Client: This glutathione transferase from Tremellales presents greasy, aromatic helices beside a cluster of arginines and lysines. How can a 64-residue minibinder suit both kinds of chemistry?

The target is: MYNYSYLLLFPIWFQCHVASIRFATVRVGYMNNHSPRVALAEMEKSGKYSPRLVAKLRRRQAAHENCLEMIGFFAAVVVAGNTAGLSSEWMNFFSMGYFLLRWVYIYAYIKIDSDKLSLLRTLVWYTLNGLMLATLIKAGKAVNGGVGLLG

The starting binder is: QRNFAERFREFLERVQERISRLSGDPEITRFTAFVLRPFVLFVELDDADLEKDLEEDEEAEEEQ

A model of the two together, with the target as the first chain:
């Protein structure tokens, strides 16, 4: 079975960029190539954009930054699992699960219902971290000749 | 004329077609289609959402 976990790293990286405010601001007419914080401040001070739109873009940027904080750890877990010789079946399930759950997370930012968004974020967060922990436990067992912490 | 979502979809369809031809492997072709589909859907939803927000801003300015 082909192991797609390395190939999935690029789409998962690209997900973060599609979610960024830079990907959105070009479409609303802001063309400066400044950092997200500077861009949002300039849009707010310009008076050309409603406070509601700017606030929405700020929330989008926060979601993007949260995704970027996690992707480094995810990539390390992919390398650790493959280096430890974990099965292609597990590594495909793990990496594809991450990719799909990341879309669920990003999609939640399109919806207005903040109570549902908070619950969905929490569920996704636990699931992603649980998958990463499970993969690390499996990798640890593999490098110790099949002996796990839990026996 | 043509909106961003339509140009983005056309671009990704060309990418998918090229990967399909170069690989010659049905499994890689299915994987590529599966991975690229959510990007197209997200951009379509995102464009609709941004367009709606811009229309609401224009209406508010006109009322002032």
């Amino acid at each position: 079975m082909y192991n797609y976990s390395y190939l999935l790293l690029f789409p998962i990286w690209f997900q973060c960029h599609v979610a960024s405010i830079r990907f959105a601001t070009v479409r609303v007419g802001y063309m400066n190539n400044h950092s997200p914080r500077v861009a949002l401040a300039e849009m707010e001070k310009s008076g050309k954009y409603s406070p509601r739109l700017v606030a929405k873009l700020r929330r989008r940027q926060a979601a993007h930054e949260n995704c970027l904080e996690m992707i480094g750890f995810f990539a390390a877990v992919v390398v650790a699992g493959n280096t430890a010789g974990l099965s292609s079946e597990w590594m495909n399930f793990f990496s594809m699960g991450y990719f799909l759950l990341r879309w669920v997370y990003i999609y939640a930012y399109i919806k207005i219902d903040s109570d549902k968004l908070s619950l969905l974020r929490t569920l996704v967060w636990y699931t992603l971290n649980g998958l990463m922990l499970a993969t690390l436990i499996k990798a640890g067992k593999a490098v110790n000749g099949g002996v796990g912490l839990l026996g | 004329q043509r909106n961003f979502a339509e140009r983005f979809r056309e671009f990704l369809e060309r990418v998918q077609e090229r990967i399909s031809r170069l690989s010659g492997d049905p499994e890689i072709t299915r994987f590529t289609a599966f991975v690229l589909r959510p990007f197209v859907l997200f951009v379509e939803l995102d464009d609709a959402d941004l367009e709606k927000d811009l229309e609401e801003d224009e209406e508010a300015e006109e009322e002032q």

Consultant: All structures and outcomes here are model predictions, untested by experiment. Each step makes replacements in the best binder so far, the parent, and is compared with it.

Client: Take p.Phe8Trp with p.Asp49Phe. Phe8 touches target Phe23, and Asp49 forms a salt bridge with target Lys56.

Consultant: Predicted binding is essentially unchanged, so the parent stays. Trp8 reaches target Phe14 as well as Phe23, while Phe49 meets target Ile110 and Lys111. Added packing may offset the lost charge pairing.

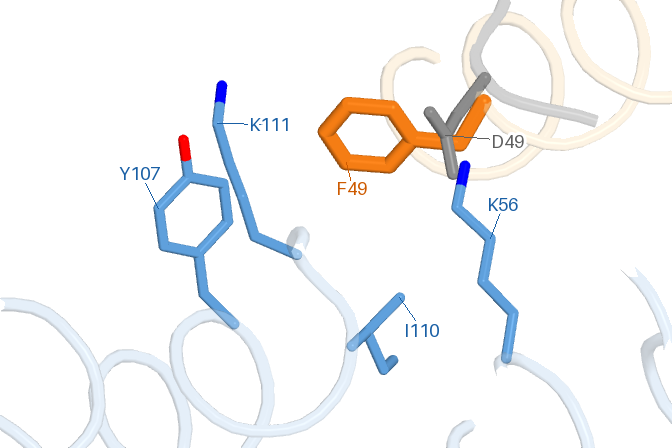
The p.Asp49Phe replacement, old side chain gray and new orange, with target Lys56, Tyr107, Ile110 and Lys111 in blue. Here and below, any dashes link polar atoms that lie close in one sampled model; the text goes by what most predictions agree on, which may be fewer bonds.

Client: What about p.Phe42Leu and p.Val43Thr? Phe42 sits against target Val18, Trp103, Ile106 and Ile110, and Val43 against target Phe23.

Consultant: The modelled interface deteriorates sharply. Leu42 loses Ile106, and Thr43 only grazes target Phe23 and Arg27. Both probably weaken hydrophobic packing, though their shares are unclear.

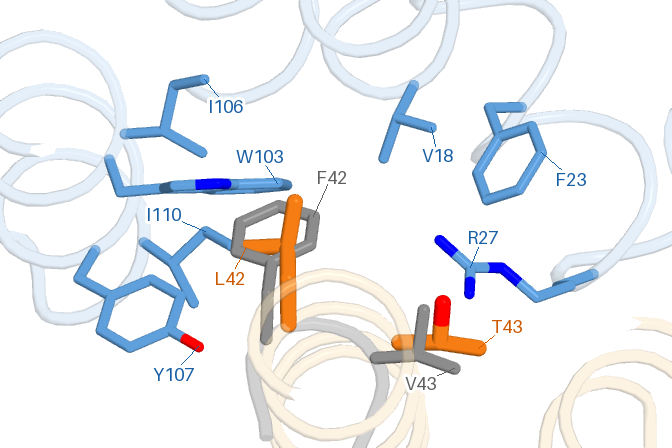
Replacements p.Phe42Leu and p.Val43Thr among target Val18, Phe23, Trp103 and Ile106.

Client: And p.Phe39Asp with p.Glu56Asp? Phe39 nestles among target Pro11, Phe14, Gln15, Val18, Phe99 and Trp103; Glu56 pairs with target Arg52.

Consultant: This variant is far less likely to bind, by the model. No reliable placement emerges. Burying a carboxylate in that largely nonpolar pocket is the likely problem.

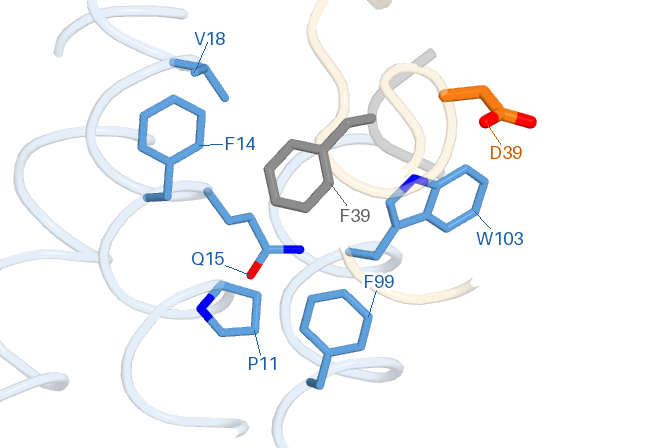
Replacement p.Phe39Asp with target Pro11, Phe14, Phe99 and Trp103.

Client: How do p.Phe8Glu and p.Asp53Trp fare? Phe8 contacts target Phe23, while Asp53 makes salt bridges to target Arg52 and Lys56.

Consultant: They are predicted to destabilize the complex greatly. Trp53 lies against target Arg52, Leu53 and Lys56. Glu8 hardly reaches Phe23, which also loses binder Phe4 and Val43, so uncovering that ring may be costly.

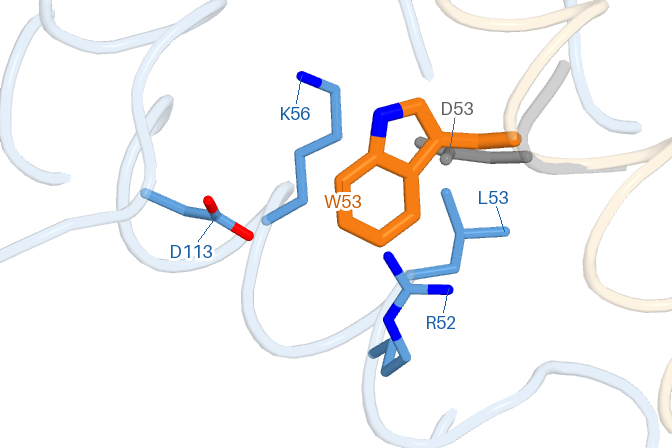
Replacement p.Asp53Trp beside target Arg52, Leu53, Lys56 and Asp113.

Client: Consider p.Phe31Gln and p.Leu54Ile. Phe31 covers target Tyr4, Leu8 and Met96; Leu54 touches target Val28.

Consultant: Predicted binding is reduced. Ile54 keeps Val28, but Gln31 retains only Tyr4, and binder Glu27 loses its hydrogen bond to that tyrosine. The missing ring at 31 probably matters.

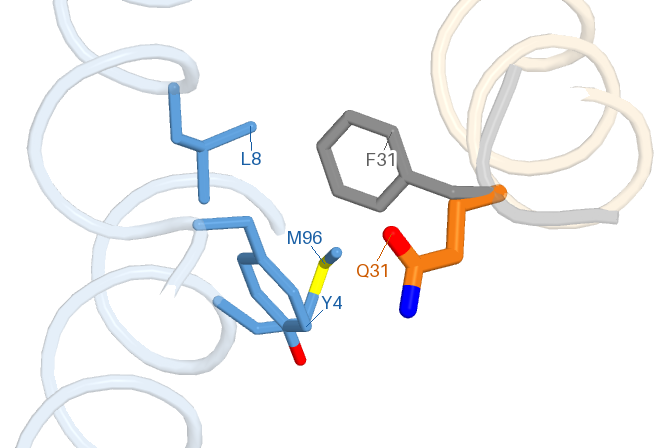
Replacement p.Phe31Gln with target Tyr4, Leu8 and Met96.

Client: What of p.Phe4Tyr and p.Leu45Met? Phe4 rests on target Phe23 and Arg27, and Leu45 on target Tyr107.

Consultant: The pair is predicted to be tolerated, without displacing the parent. Both keep their partners, and Met45 adds target Lys111, as seems reasonable for conservative replacements.

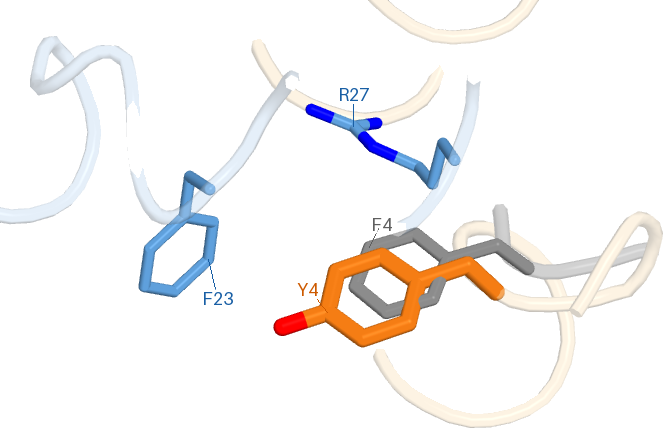
Replacement p.Phe4Tyr beside target Phe23 and Arg27.

Client: Next come p.Pro38Leu and p.Leu54Val. Pro38 touches target Trp103, and Leu54 target Val28.

Consultant: The modelled interface holds about level, and the parent remains. Leu38 adds target Phe99 and Val54 keeps Val28. Lost bonds to target Arg52 elsewhere may cancel any gain.

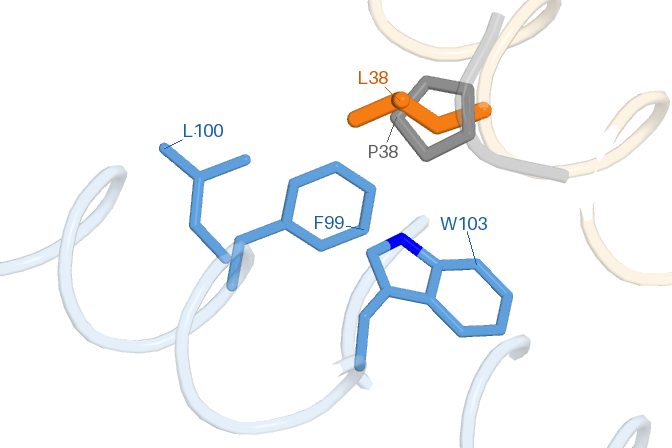
Replacement p.Pro38Leu with target Phe99, Leu100 and Trp103.

Client: And p.Phe4Leu with p.Leu54Ile? Phe4 meets target Phe23 and Arg27, and Leu54 meets target Val28.

Consultant: Predicted binding is about the same, so neither is kept. Leu4 holds only Phe23, while Ile54 touches both Val28 and Arg27, perhaps compensating.

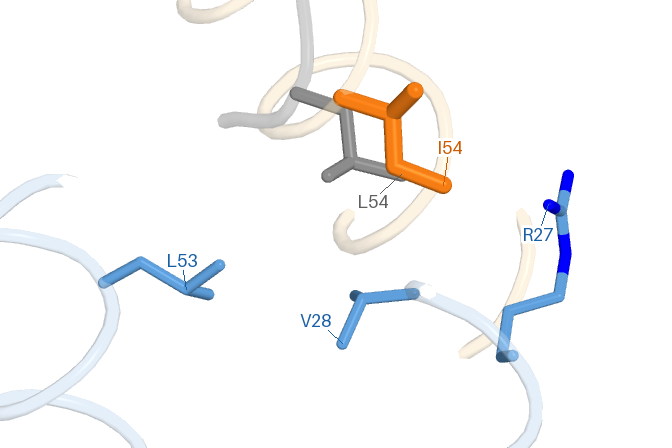
Replacement p.Leu54Ile near target Arg27, Val28 and Leu53.

Client: Suppose p.Phe8Asn accompanies p.Phe42Leu. Phe8 touches target Phe23; Phe42 spans target Val18, Trp103, Ile106 and Ile110.

Consultant: That is predicted to be severely damaging, with no dependable structure to inspect. Leu42 now appears in two large losses, as does a polar residue at 8. Either could remove needed hydrophobic surface, but neither is isolated.

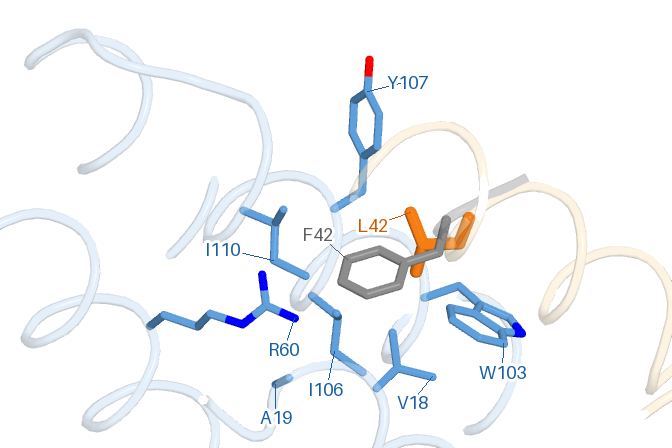
Replacement p.Phe42Leu among target Val18, Trp103, Ile106 and Ile110.

Client: What happens with p.Asp49Pro and p.Asp57Tyr? Asp49 pairs with target Lys56; Asp57 hydrogen-bonds to target Ser50 and pairs with target Arg52.

Consultant: The design is less likely to bind, by the model. Neither new residue keeps a consistent target contact. Lost polar bonds could explain it, and proline may also strain the binder's second helix.

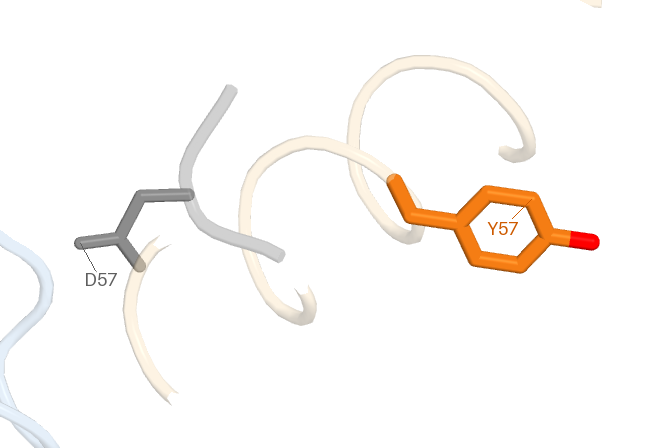
Replacement p.Asp57Tyr, with the old binder overlaid on the new pose and no target residue near enough to draw.

Client: How about p.Asp53Tyr and p.Leu54Tyr? Asp53 bridges target Arg52 and Lys56, and Leu54 leans on target Val28.

Consultant: They are predicted to be tolerated, leaving the parent in place. Tyr54 has no lasting partner, but Tyr53 lies along target Arg52, Leu53 and Lys56 and hydrogen-bonds to target Asp113, possibly making up for the salt bridges. An aromatic can apparently fit here, casting suspicion on Glu8 in the earlier step with Trp53.

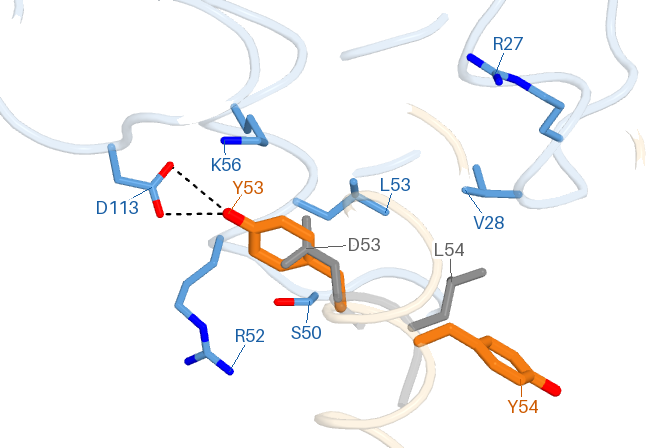
Replacements p.Asp53Tyr and p.Leu54Tyr with target Val28, Arg52, Lys56 and Asp113.

Client: Then p.Phe39Glu with p.Asp53Lys? Phe39 fills the pocket around target Phe14 and Trp103, and Asp53 pairs with target Arg52 and Lys56.

Consultant: Predicted binding is drastically reduced, and the binder's position becomes uncertain. An acid at 39 again probably resists burial, while Lys53 may repel the target's positive charges.

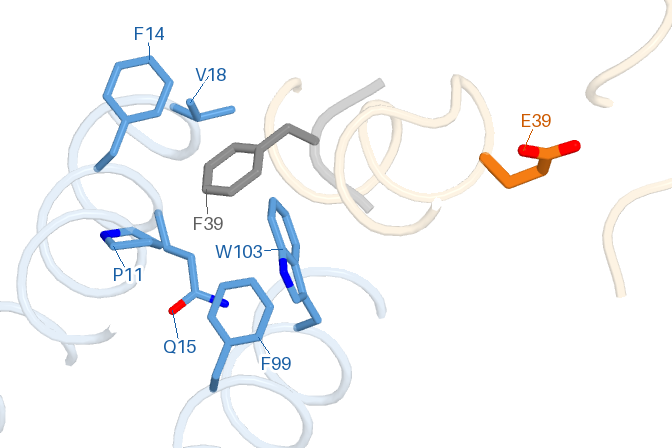
Replacement p.Phe39Glu, overlaid on the earlier design's pose, with target Pro11, Phe14, Phe99 and Trp103.

Client: What about p.Glu27Asn and p.Phe31Tyr? Glu27 hydrogen-bonds to target Tyr4; Phe31 covers target Tyr4, Leu8 and Met96.

Consultant: The pair is predicted to be advantageous, and this design becomes the parent. Tyr31 keeps the ring's partners, Asn27 only brushes Tyr4, and binder Val35 gains target Leu8. The helix may seat better, though the contacts do not reveal which replacement helps.

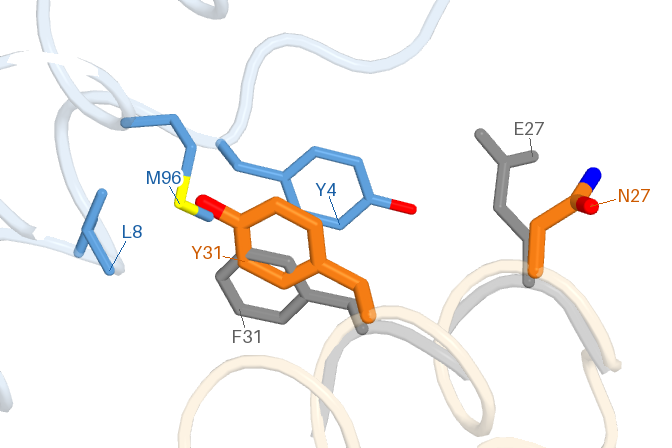
Replacements p.Phe31Tyr and p.Glu27Asn beside target Tyr4, Leu8 and Met96.

Client: And p.Tyr31Asn with p.Glu56Ala? Tyr31 lies on that same patch, while Glu56 now scarcely reaches target Arg52.

Consultant: The modelled interface deteriorates. Asn31 hydrogen-bonds to target Tyr4 but gives up target Leu8 and Met96; Ala56 stays marginal. As with glutamine, an amide seems a poor substitute for the ring.

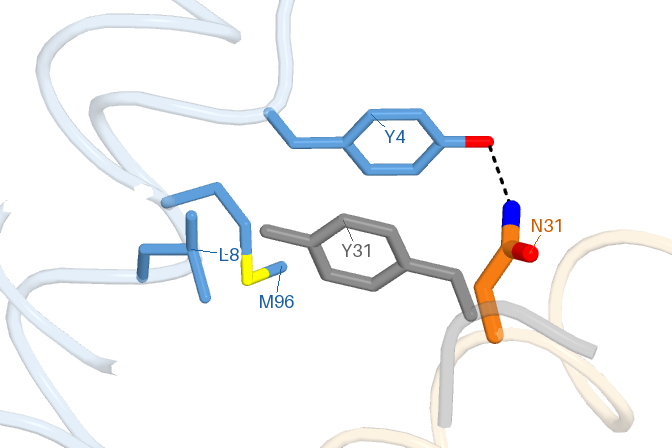
Replacement p.Tyr31Asn with target Tyr4, Leu8 and Met96.

Client: Consider p.Pro38Thr and p.Asp57Ser. Pro38 touches target Trp103, and Asp57 hydrogen-bonds to the side chain and backbone of target Ser50.

Consultant: Together they are predicted to stabilize the complex, giving a new parent. Thr38 contacts target Phe99 and Trp103 and hydrogen-bonds to the latter. Ser57 keeps the Ser50 bonds and adds target Tyr49. Small hydroxyl groups may allow both snug packing and hydrogen bonding, but neither replacement earns sole credit.

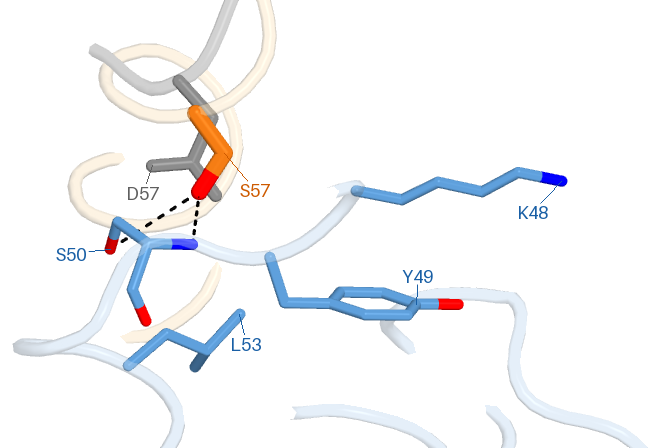
Replacement p.Asp57Ser near target Lys48, Tyr49, Ser50 and Leu53.

Client: How do p.Phe4Leu and p.Tyr31Phe fare? Phe4 rests on target Phe23 and Arg27, and Tyr31 on target Tyr4, Leu8 and Met96.

Consultant: They are predicted to be damaging. Leu4 keeps only Arg27. Phe31 retains its partners, but binder Ile28 loses target Tyr4 and binder Val35 loses target Leu8. Since Leu4 is tolerated in an earlier step, the lost hydroxyl may matter, although that step has a different parent and companion replacement.

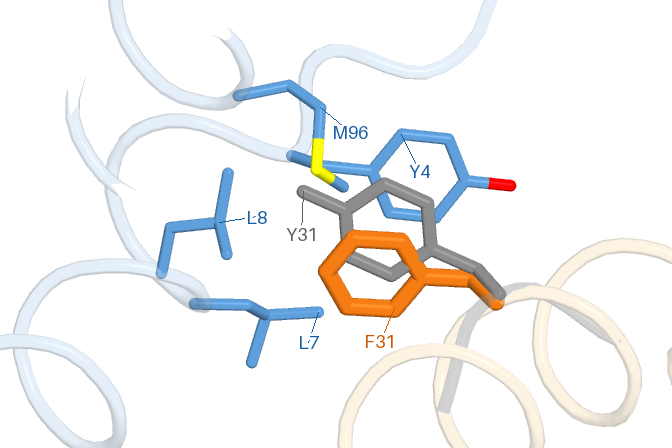
Replacement p.Tyr31Phe with target Tyr4, Leu7, Leu8 and Met96.

Client: Which design comes out best?

Consultant: The one carrying p.Glu27Asn, p.Phe31Tyr, p.Pro38Thr and p.Asp57Ser. Its predicted binding is greatly improved over the start, and its interface is modelled with confidence.

Its sequence is: QRNFAERFREFLERVQERISRLSGDPNITRYTAFVLRTFVLFVELDDADLEKDLEESEEAEEEQ

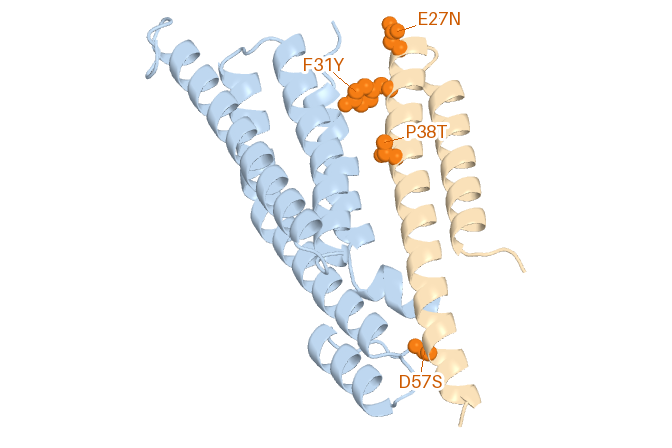
The whole final complex, target pale blue and binder pale orange, with side chains that differ from the start as orange spheres.

Client: So what does this target want from a binder?

Consultant: The predictions favor an aromatic face on the binder's second helix: Tyr31 over target Tyr4, Leu8 and Met96, with Phe39 and Phe42 around target Val18 and Trp103. Nonpolar residues at 34, 35 and 43 and aromatics at 4 and 8 extend that surface. They also favor Asn27 alongside Tyr31, and small hydroxyl side chains at 38 and 57, each supported only as a pair.

Binder Asp46, Asp47 and Asp53 meet the target's basic cluster, though 46 and 47 are never varied, and 53 and 54 accept tyrosines together. The predictions disfavor acids at 39, amides at 31 and polar residues at 8. With less certain attribution, they also caution against leucine at 42, threonine at 43, lysine at 53, and proline at 49 combined with tyrosine at 57.